# A minibinder for beta-1,4-galactosyltransferase 7

The target was beta-1,4-galactosyltransferase 7, an enzyme that helps build the sugar linker of proteoglycans. Its site combined beta strands, a helix face and surrounding loops.

Target sequence: SSWSENWQPQPVRPGAASGGRGDDVPGARTSLSWPLGRFNRASLINVGFLESGNDTDYVAMHDVDLLPLNEQLDYGFPEAGPFHVASPELHPLYHYKTYVGGILLLTKQHYEMCNGMSNRFWGWGREDDEFYRRIKGAGLQLFRPSGITTGYKTFHHLQDPAWRKRDQKRIAAQKQEQFKVDRDGGLNNVRYRIESRTALSVGGAPCTVLNILLDCDTSQTPWCTFG

Starting 78-residue binder: MTRRALFILAGNLDGYEDEQFPLPPPLEIDEDEVTVLTARVVRDADGRLRLIAYVTRINRAGGPSLTITRFEVPLPDR

Folding the sequences together gives this model.
Amino acid sequence: SSWSENWQPQPVRPGAASGGRGDDVPGARTSLSWPLGRFNRASLINVGFLESGNDTDYVAMHDVDLLPLNEQLDYGFPEAGPFHVASPELHPLYHYKTYVGGILLLTKQHYEMCNGMSNRFWGWGREDDEFYRRIKGAGLQLFRPSGITTGYKTFHHLQDPAWRKRDQKRIAAQKQEQFKVDRDGGLNNVRYRIESRTALSVGGAPCTVLNILLDCDTSQTPWCTFG
Amino acid sequence: MTRRALFILAGNLDGYEDEQFPLPPPLEIDEDEVTVLTARVVRDADGRLRLIAYVTRINRAGGPSLTITRFEVPLPDR
């Protein structure tokens, strides 16, 4: 992307939430890093998946800063394979063919076949690109919307400077690993503690906020700290 | 047969600011709706946690429609 944001350190407490439902009624979970570790989107998604109940049929990885504006969008059960709702033809910023960030739906089984997302990506970026390779490595076919005529206006991208700051720092060790497929880790080895769990109803949508402390093991990923 | 979706949103704790963006016009809401929640947790100047959420409802039964409603919900501090 040619787009950049200023990063600022924040006191990090785990916790964020969402919910959403189609004809299928979803629950929502969000997680944050704590306190000296950098933001790790993929690990928080893995935790949200692991902490879900047995009544979940599929998951939606949903960026907090994208709001759907087109009623023709399909958030339903992605039986045939991972379904990339915020596809390159529709996302306001990211248009490359292998992009799978923003909004991505997977059946519970398909997410498990990928072993979730890699836990080795701290800071903003590239965890979604590695996940694309996991999808292909698992033999899954990626699907995307057709017939959505609103193009790059399909989603409203929230432009709040306070939460658009992105941690793009890359130390030398991280630069060597950021393009690798992580064949060892994901759902199987994410390390975390739950500091709190708050159940809410927001506008009738059920929502659970998880305050998550991710383990930053500098012997494995020295780039997990701010430095 | 109803399939249950789990929406997972990952976020850091953000500073609180009033958020403004144009919302689409409200449309009529039907009982056969898709509900999409997006949300973030912020800490206000007094140190209190708040959830800022947008609930999007997409209705397909009576013809396509969409509404977005913004909520602010206090969270327990601990």

Structures and outcomes alike were computed, not measured, with each replacement judged by its modelled interface. Below, replaced residues belong to the binder and their contact partners to the target.

## Round 1: Gly11Thr/Pro22Ala/Pro26Trp

Gly11, in strand 1, grazed Phe39 and Leu44, while both prolines, in strand 2, lacked steady partners. The trio ranked higher and became the baseline.

In a shifted pose, Thr11 met Val64, Trp26 met Thr56 and Pro206, and Ala22 formed a backbone hydrogen bond with Leu210. Proline lacks the amide hydrogen used in strand pairing, so its removal may have helped, though this round isolated no replacement.

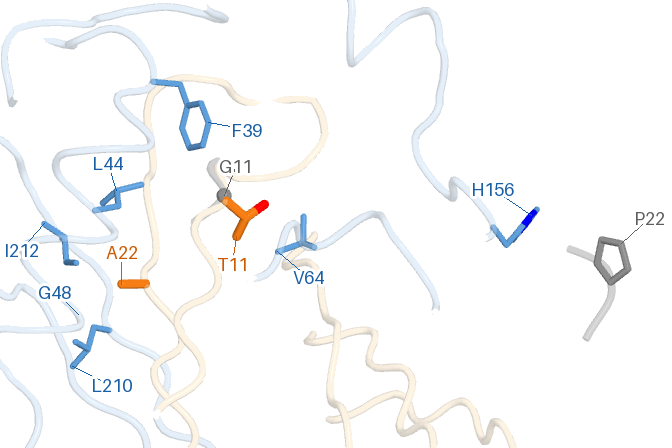
Gly11Thr and Pro22Ala with target Val64 and Leu210, old side chains in gray, new in orange and target residues in blue. Each close-up shows one of several predicted models, with close polar atoms joined by dashes; the text follows the consensus of the predictions, so the two can differ.

## Round 2: Arg60Ala

Loop residue Arg60 hydrogen-bonded to the backbone of Glu71 and Leu73. Alanine was predicted to destabilize the complex. It held no lasting contact and the pose moved, suggesting that arginine's long reach tethered this loop.

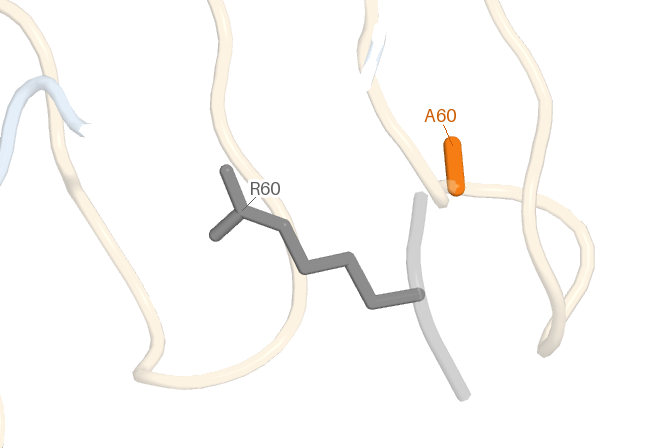
Arg60Ala, with the old binder overlaid on the new pose and no target residue near enough to draw.

## Round 3: Ile29Tyr

Ile29, in strand 2, only brushed Tyr58, Tyr75 and Gly76. The ranking hardly moved, so isoleucine stayed. Tyrosine found no steady partner, consistent with a peripheral position.

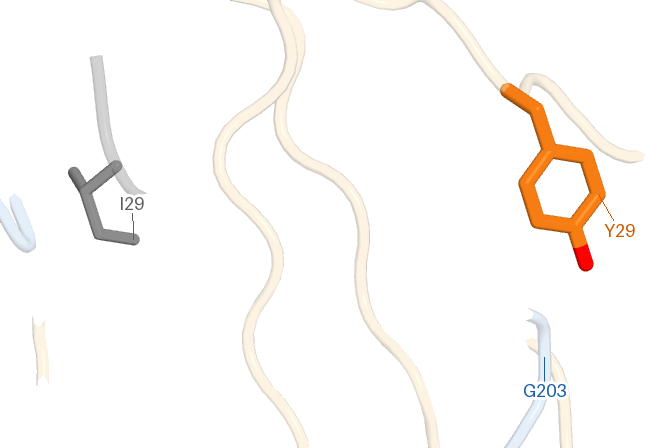
Ile29Tyr near target Gly203, with the old binder overlaid on the new pose.

## Round 4: Gln20Phe/Leu51Phe

Gln20, in strand 2, hydrogen-bonded to the backbone of Gly37's neighbors Arg38 and Asn40, lay against Phe39 and Leu44, and paired backbones with Ile212. Leu51, in strand 4, skimmed Leu200, Val202 and Val209. This pair was computed to be unfavorable.

The pose shifted, and Phe20 touched Gly37, Arg38 and Phe39 but lost Leu44 and the hydrogen bonds. Phe51 settled against Leu200, Val202, Cys207 and Val209. Poor fit at position 20 may have outweighed that added packing.

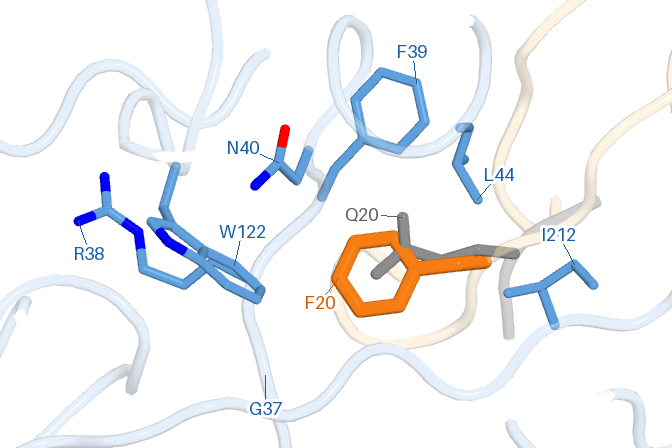
Gln20Phe among target Gly37, Arg38 and Phe39.

## Round 5: Phe7Arg/Asp18Glu

Phe7, in strand 1, rested on Ala60, His62 and Tyr75, and loop residue Asp18 on Leu36. Predicted binding was about the same, and neither replacement was kept.

Glu18 lost contact, while Arg7 formed a salt bridge with Asp55 and paired with Tyr58 and Ala60. Binder Arg4 inherited the partners of binder Arg3, so the strand apparently slid by one residue to accommodate the charge.

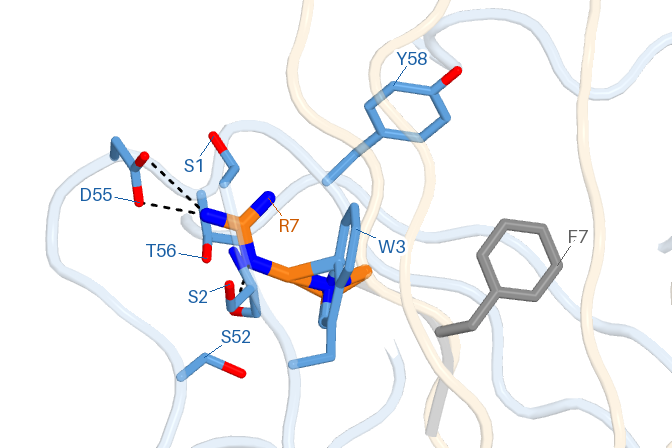
Phe7Arg with target Asp55, Thr56 and Tyr58.

## Round 6: Ala22Pro

Ala22 paired backbones with Leu210. Restoring proline ranked lower. The bond vanished, the pose shifted and Pro22 merely grazed His156, supporting the idea that position 22 needs an amide hydrogen.

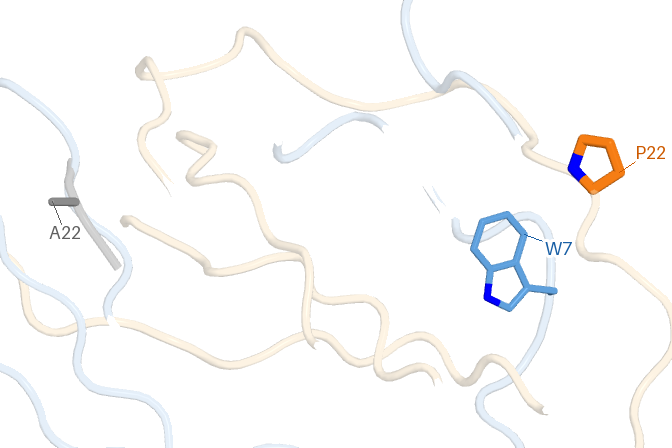
Ala22Pro near target Trp7, with the old binder overlaid on the new pose.

## Round 7: Pro24Leu

Pro24, in strand 2, lay against Thr208 and Leu210. With leucine, the design was predicted to bind far better and became the baseline.

Leu24 kept those partners, reached Gly48 and paired backbones with Thr208, while binder Trp26 paired with target Pro206. Freeing another amide probably extended the strand pairing, with leucine adding hydrophobic packing against the helix.

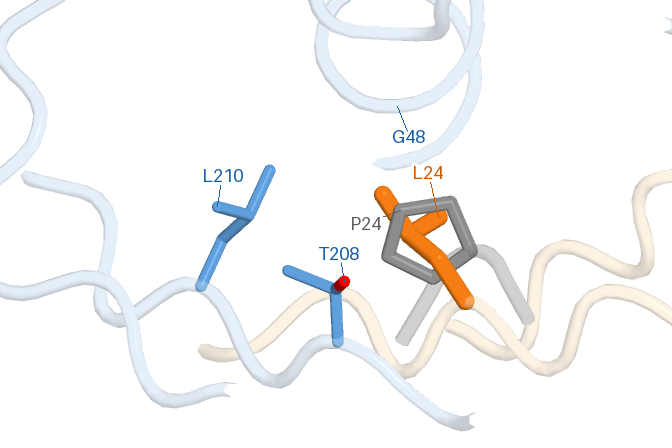
Pro24Leu with target Gly48, Thr208 and Leu210.

## Round 8: Tyr16Lys/Gln20Glu

Loop residue Tyr16 touched Lys165, Arg166 and Asp167, and Gln20 now bonded to Gly37 alongside its earlier partners. The result ranked level with the baseline, which stood.

Lys16 just brushed Asp24. Glu20 lost the bonds to Gly37, Arg38 and Asn40 but retained Phe39, Leu44 and Ile212, hinting that shape mattered more than those bonds.

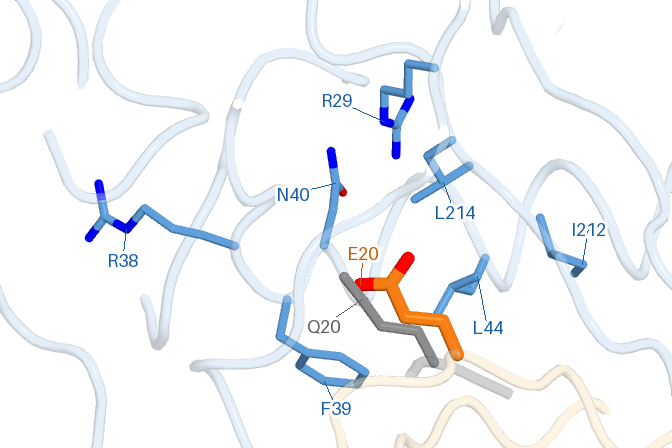
Gln20Glu beside target Phe39, Leu44 and Ile212.

## Round 9: Leu6Phe/Asp18Asn/Ala22Gly

Leu6, in strand 1, contacted Ser52, Thr56 and Val59, Asp18 touched Leu36, and Ala22 both paired with and leaned on Leu210. Together the replacements were predicted to destabilize the complex.

Asn18 kept its partner and backbone pairing survived, but Phe6 lost Val59 and Gly22 lost its packing against Leu210. Looser packing or glycine's flexibility could have been responsible.

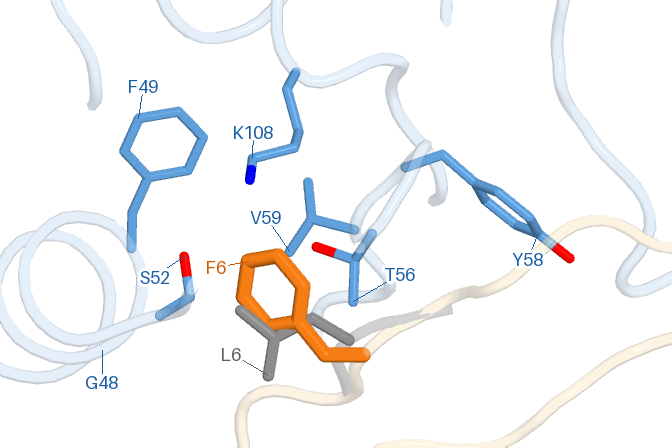
Leu6Phe with target Ser52, Thr56 and Val59.

## Round 10: Phe7Ile/Ile58His/Leu75Gln

Phe7 covered Ala60, His62 and Tyr75, Ile58 in strand 4 met Glu71, and loop residue Leu75 met Leu200 and Val209. The combination ranked lower.

His58 added Tyr75, but Ile7 retained only His62, and Gln75 scarcely reached Thr198 and Leu200. Lost hydrophobic contact at position 7 or 75 was a plausible cause.

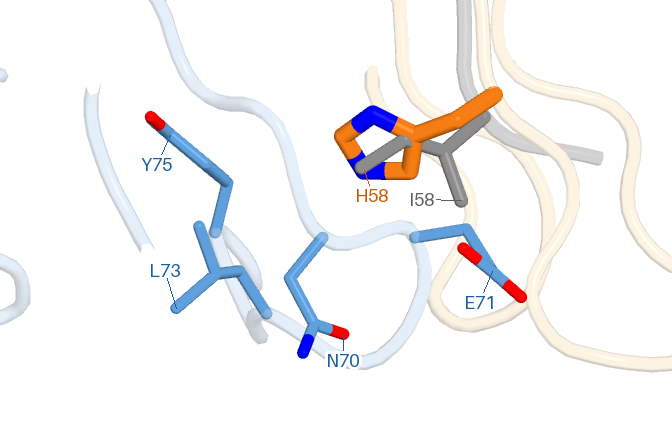
Ile58His beside target Glu71 and Tyr75.

## Round 11: Leu6Pro/Arg40Asp

Leu6 paired backbones with Tyr58 and Ala60, and Arg40, in strand 3, lay on Trp163. Predicted binding worsened.

In a shifted pose, Asp40 gained a salt bridge with Arg164, but Pro6 lost the bond to Tyr58, as did binder Arg4. Proline probably frayed the strand pairing.

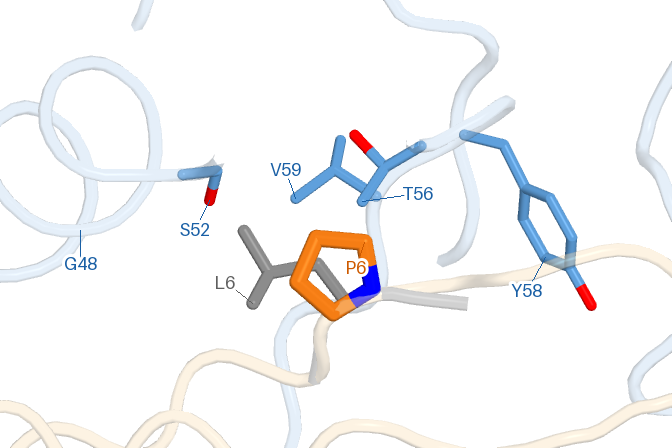
Leu6Pro with target Thr56, Tyr58 and Val59.

## Round 12: Ala5Leu/Leu9Phe/Phe71Tyr

In strand 1, Ala5 touched Tyr58 and Leu9 touched His62 and Val64. Phe71, in strand 5, met Val202 and Gly203. Enlarging all three was computed to be unfavorable.

Leu5 added Val59 and Ala60, Phe9 added Asp63, and Tyr71 kept its partners. However, binder Val36, Val55 and Val73 lost contacts, so the bulk may have displaced neighboring packing.

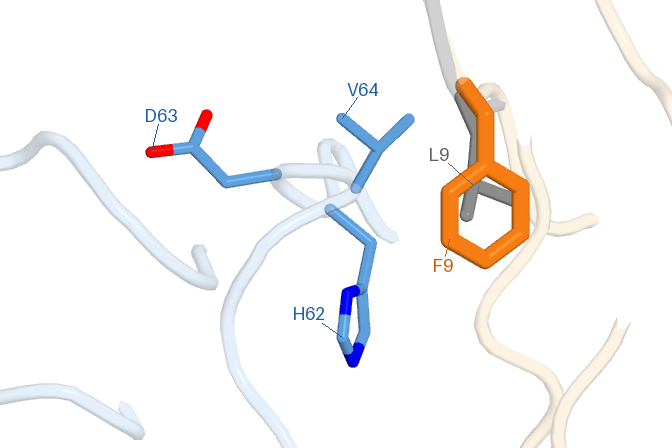
Leu9Phe against target His62, Asp63 and Val64.

## Round 13: Ile8Arg/Phe71Tyr/Arg78Ile

Ile8, in strand 1, nestled against Ile45, Gly48 and Phe49 and paired with Ala60 and His62. Phe71 met Val202 and Gly203, and terminal Arg78 formed a salt bridge with Glu195. This design ranked far lower.

As the pose moved, Arg8 retained only Ile45 and Ala60, Tyr71 kept its partners, and Ile78 traded the bridge for contact with Asn211. Charge on a hydrophobic helix face was the likeliest cause, though it was not tested alone.

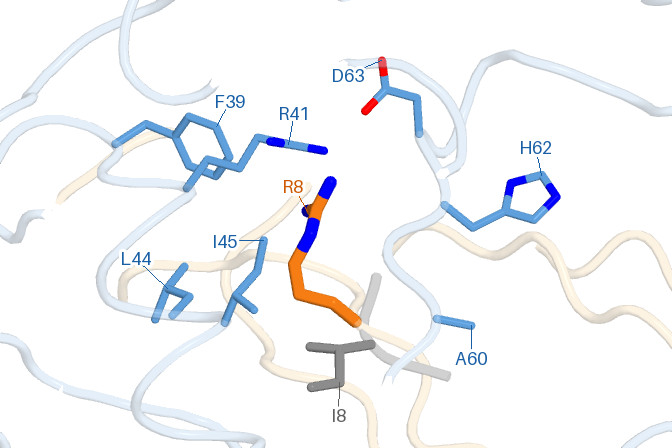
Ile8Arg with target Ile45, Ala60 and His62.

## Round 14: Tyr54Phe/Leu75Phe

Tyr54, in strand 4, touched Leu67, and Leu75 touched Leu200 and Val209. The pair was predicted to stabilize the complex and was carried forward.

Phe54 added Trp7 and Leu158, while Phe75 added Thr198. Shedding a hydroxyl, gaining a ring, or both may have suited these largely nonpolar patches.

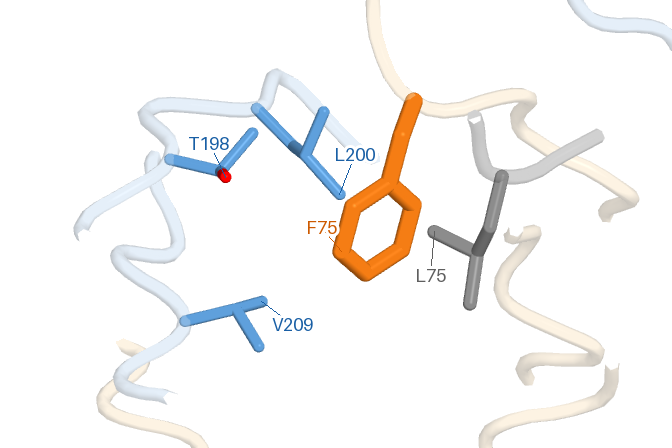
Leu75Phe against target Thr198, Leu200 and Val209.

## Round 15: Gln20Ala/Leu23Asn

Gln20 engaged the Gly37 to Asn40 loop, Leu44 and Ile212, while Leu23, also in strand 2, rested on Val209. The variant was predicted to bind far worse.

Ala20 kept only Leu44 and Ile212, Asn23 grazed Thr208 and Val209, and the pose shifted. Weakening two packing points probably loosened the strand.

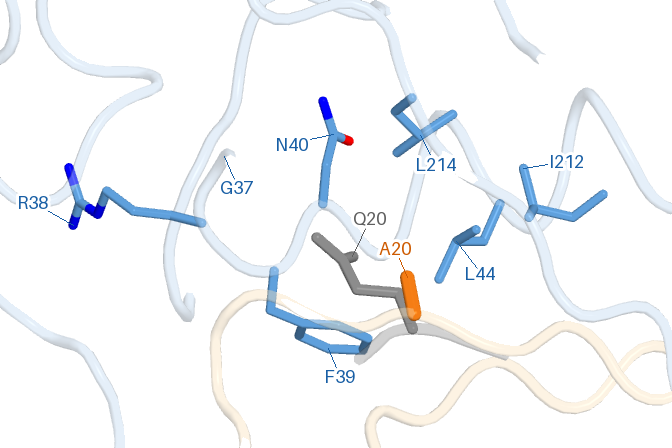
Gln20Ala with target Phe39, Leu44 and Ile212.

## Round 16: Phe7Ile/Leu9Thr/Tyr16Leu

Phe7 contacted Ala60, His62 and Tyr75, Leu9 met His62 and Val64, and Tyr16 now lay on Arg21 and Val25. The ranking fell.

Thr9 hydrogen-bonded to the His62 backbone, but Ile7 again kept only His62, and Leu16 had no steady partner. The new bond apparently could not offset the lost packing.

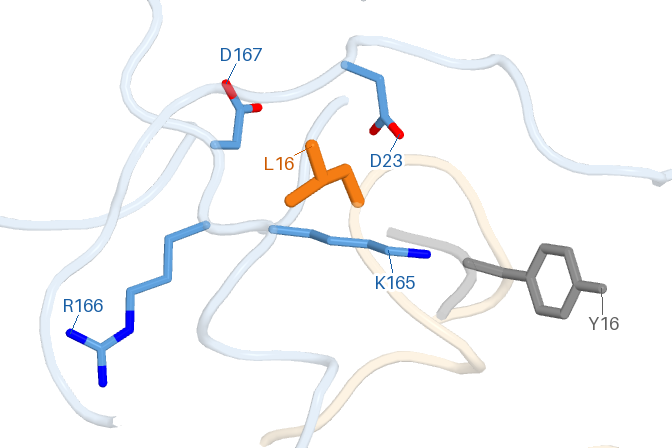
Tyr16Leu near target Asp23, Lys165, Arg166 and Asp167, with the old binder overlaid on the new pose.

## Round 17: Gln20Asn

Gln20 bonded to Gly37, Arg38, Asn40 and Ile212 and leaned on Phe39 and Leu44. Shortening it by one carbon was computed to be unfavorable.

Asn20 retained just Leu44 and Ile212. Because glutamate had lost the same loop bonds without evident cost, the failure to reach Phe39 seemed the better explanation.

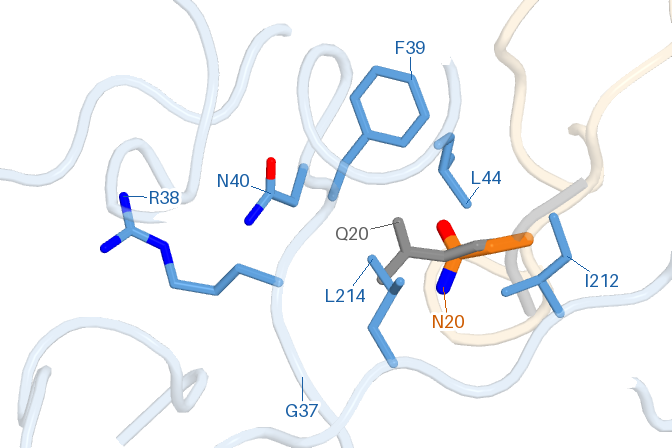
Gln20Asn with target Phe39, Asn40 and Leu44.

## The resulting design

The best design came from round 14 and ranked far higher than the start, with a confidently predicted interface. It carried Gly11Thr/Pro22Ala/Pro24Leu/Pro26Trp/Tyr54Phe/Leu75Phe.

Final sequence: MTRRALFILATNLDGYEDEQFALLPWLEIDEDEVTVLTARVVRDADGRLRLIAFVTRINRAGGPSLTITRFEVPFPDR

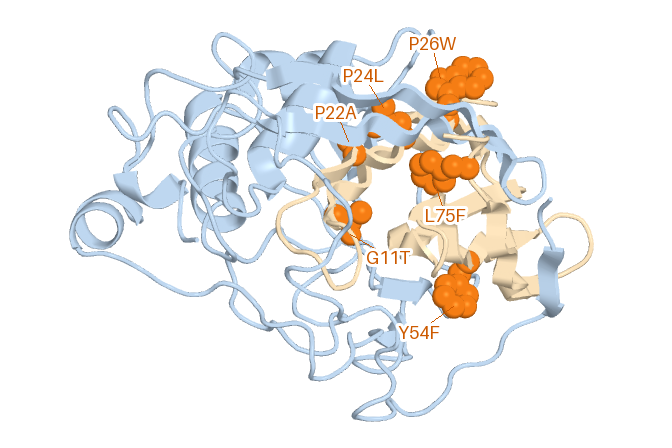
The whole final complex, target in pale blue and binder in pale orange, with side chains that differ from the start as orange spheres.

## What this target wants

The predictions favored a binder that pairs backbones along two edges: strand 1 with target Asp57 to His62, and strand 2 with target Pro206 to Ile212. On the binder, they favored aliphatic Leu6, Ile8 and Leu24, alanine at 22, a glutamine-length side chain at 20 and a hydrogen-bonding Arg60. Grouped replacements also supported leucine at 23 and phenylalanine at 7, 54 and 75, although arginine at 7 was tolerated in a shifted pose.

They disfavored proline at binder positions 22 and 24 and a shorter side chain at 20. Less directly, they argued against proline at 6, charge at 8, a ring at 20, polar residues at 23 or 75, and extra bulk along strand 1.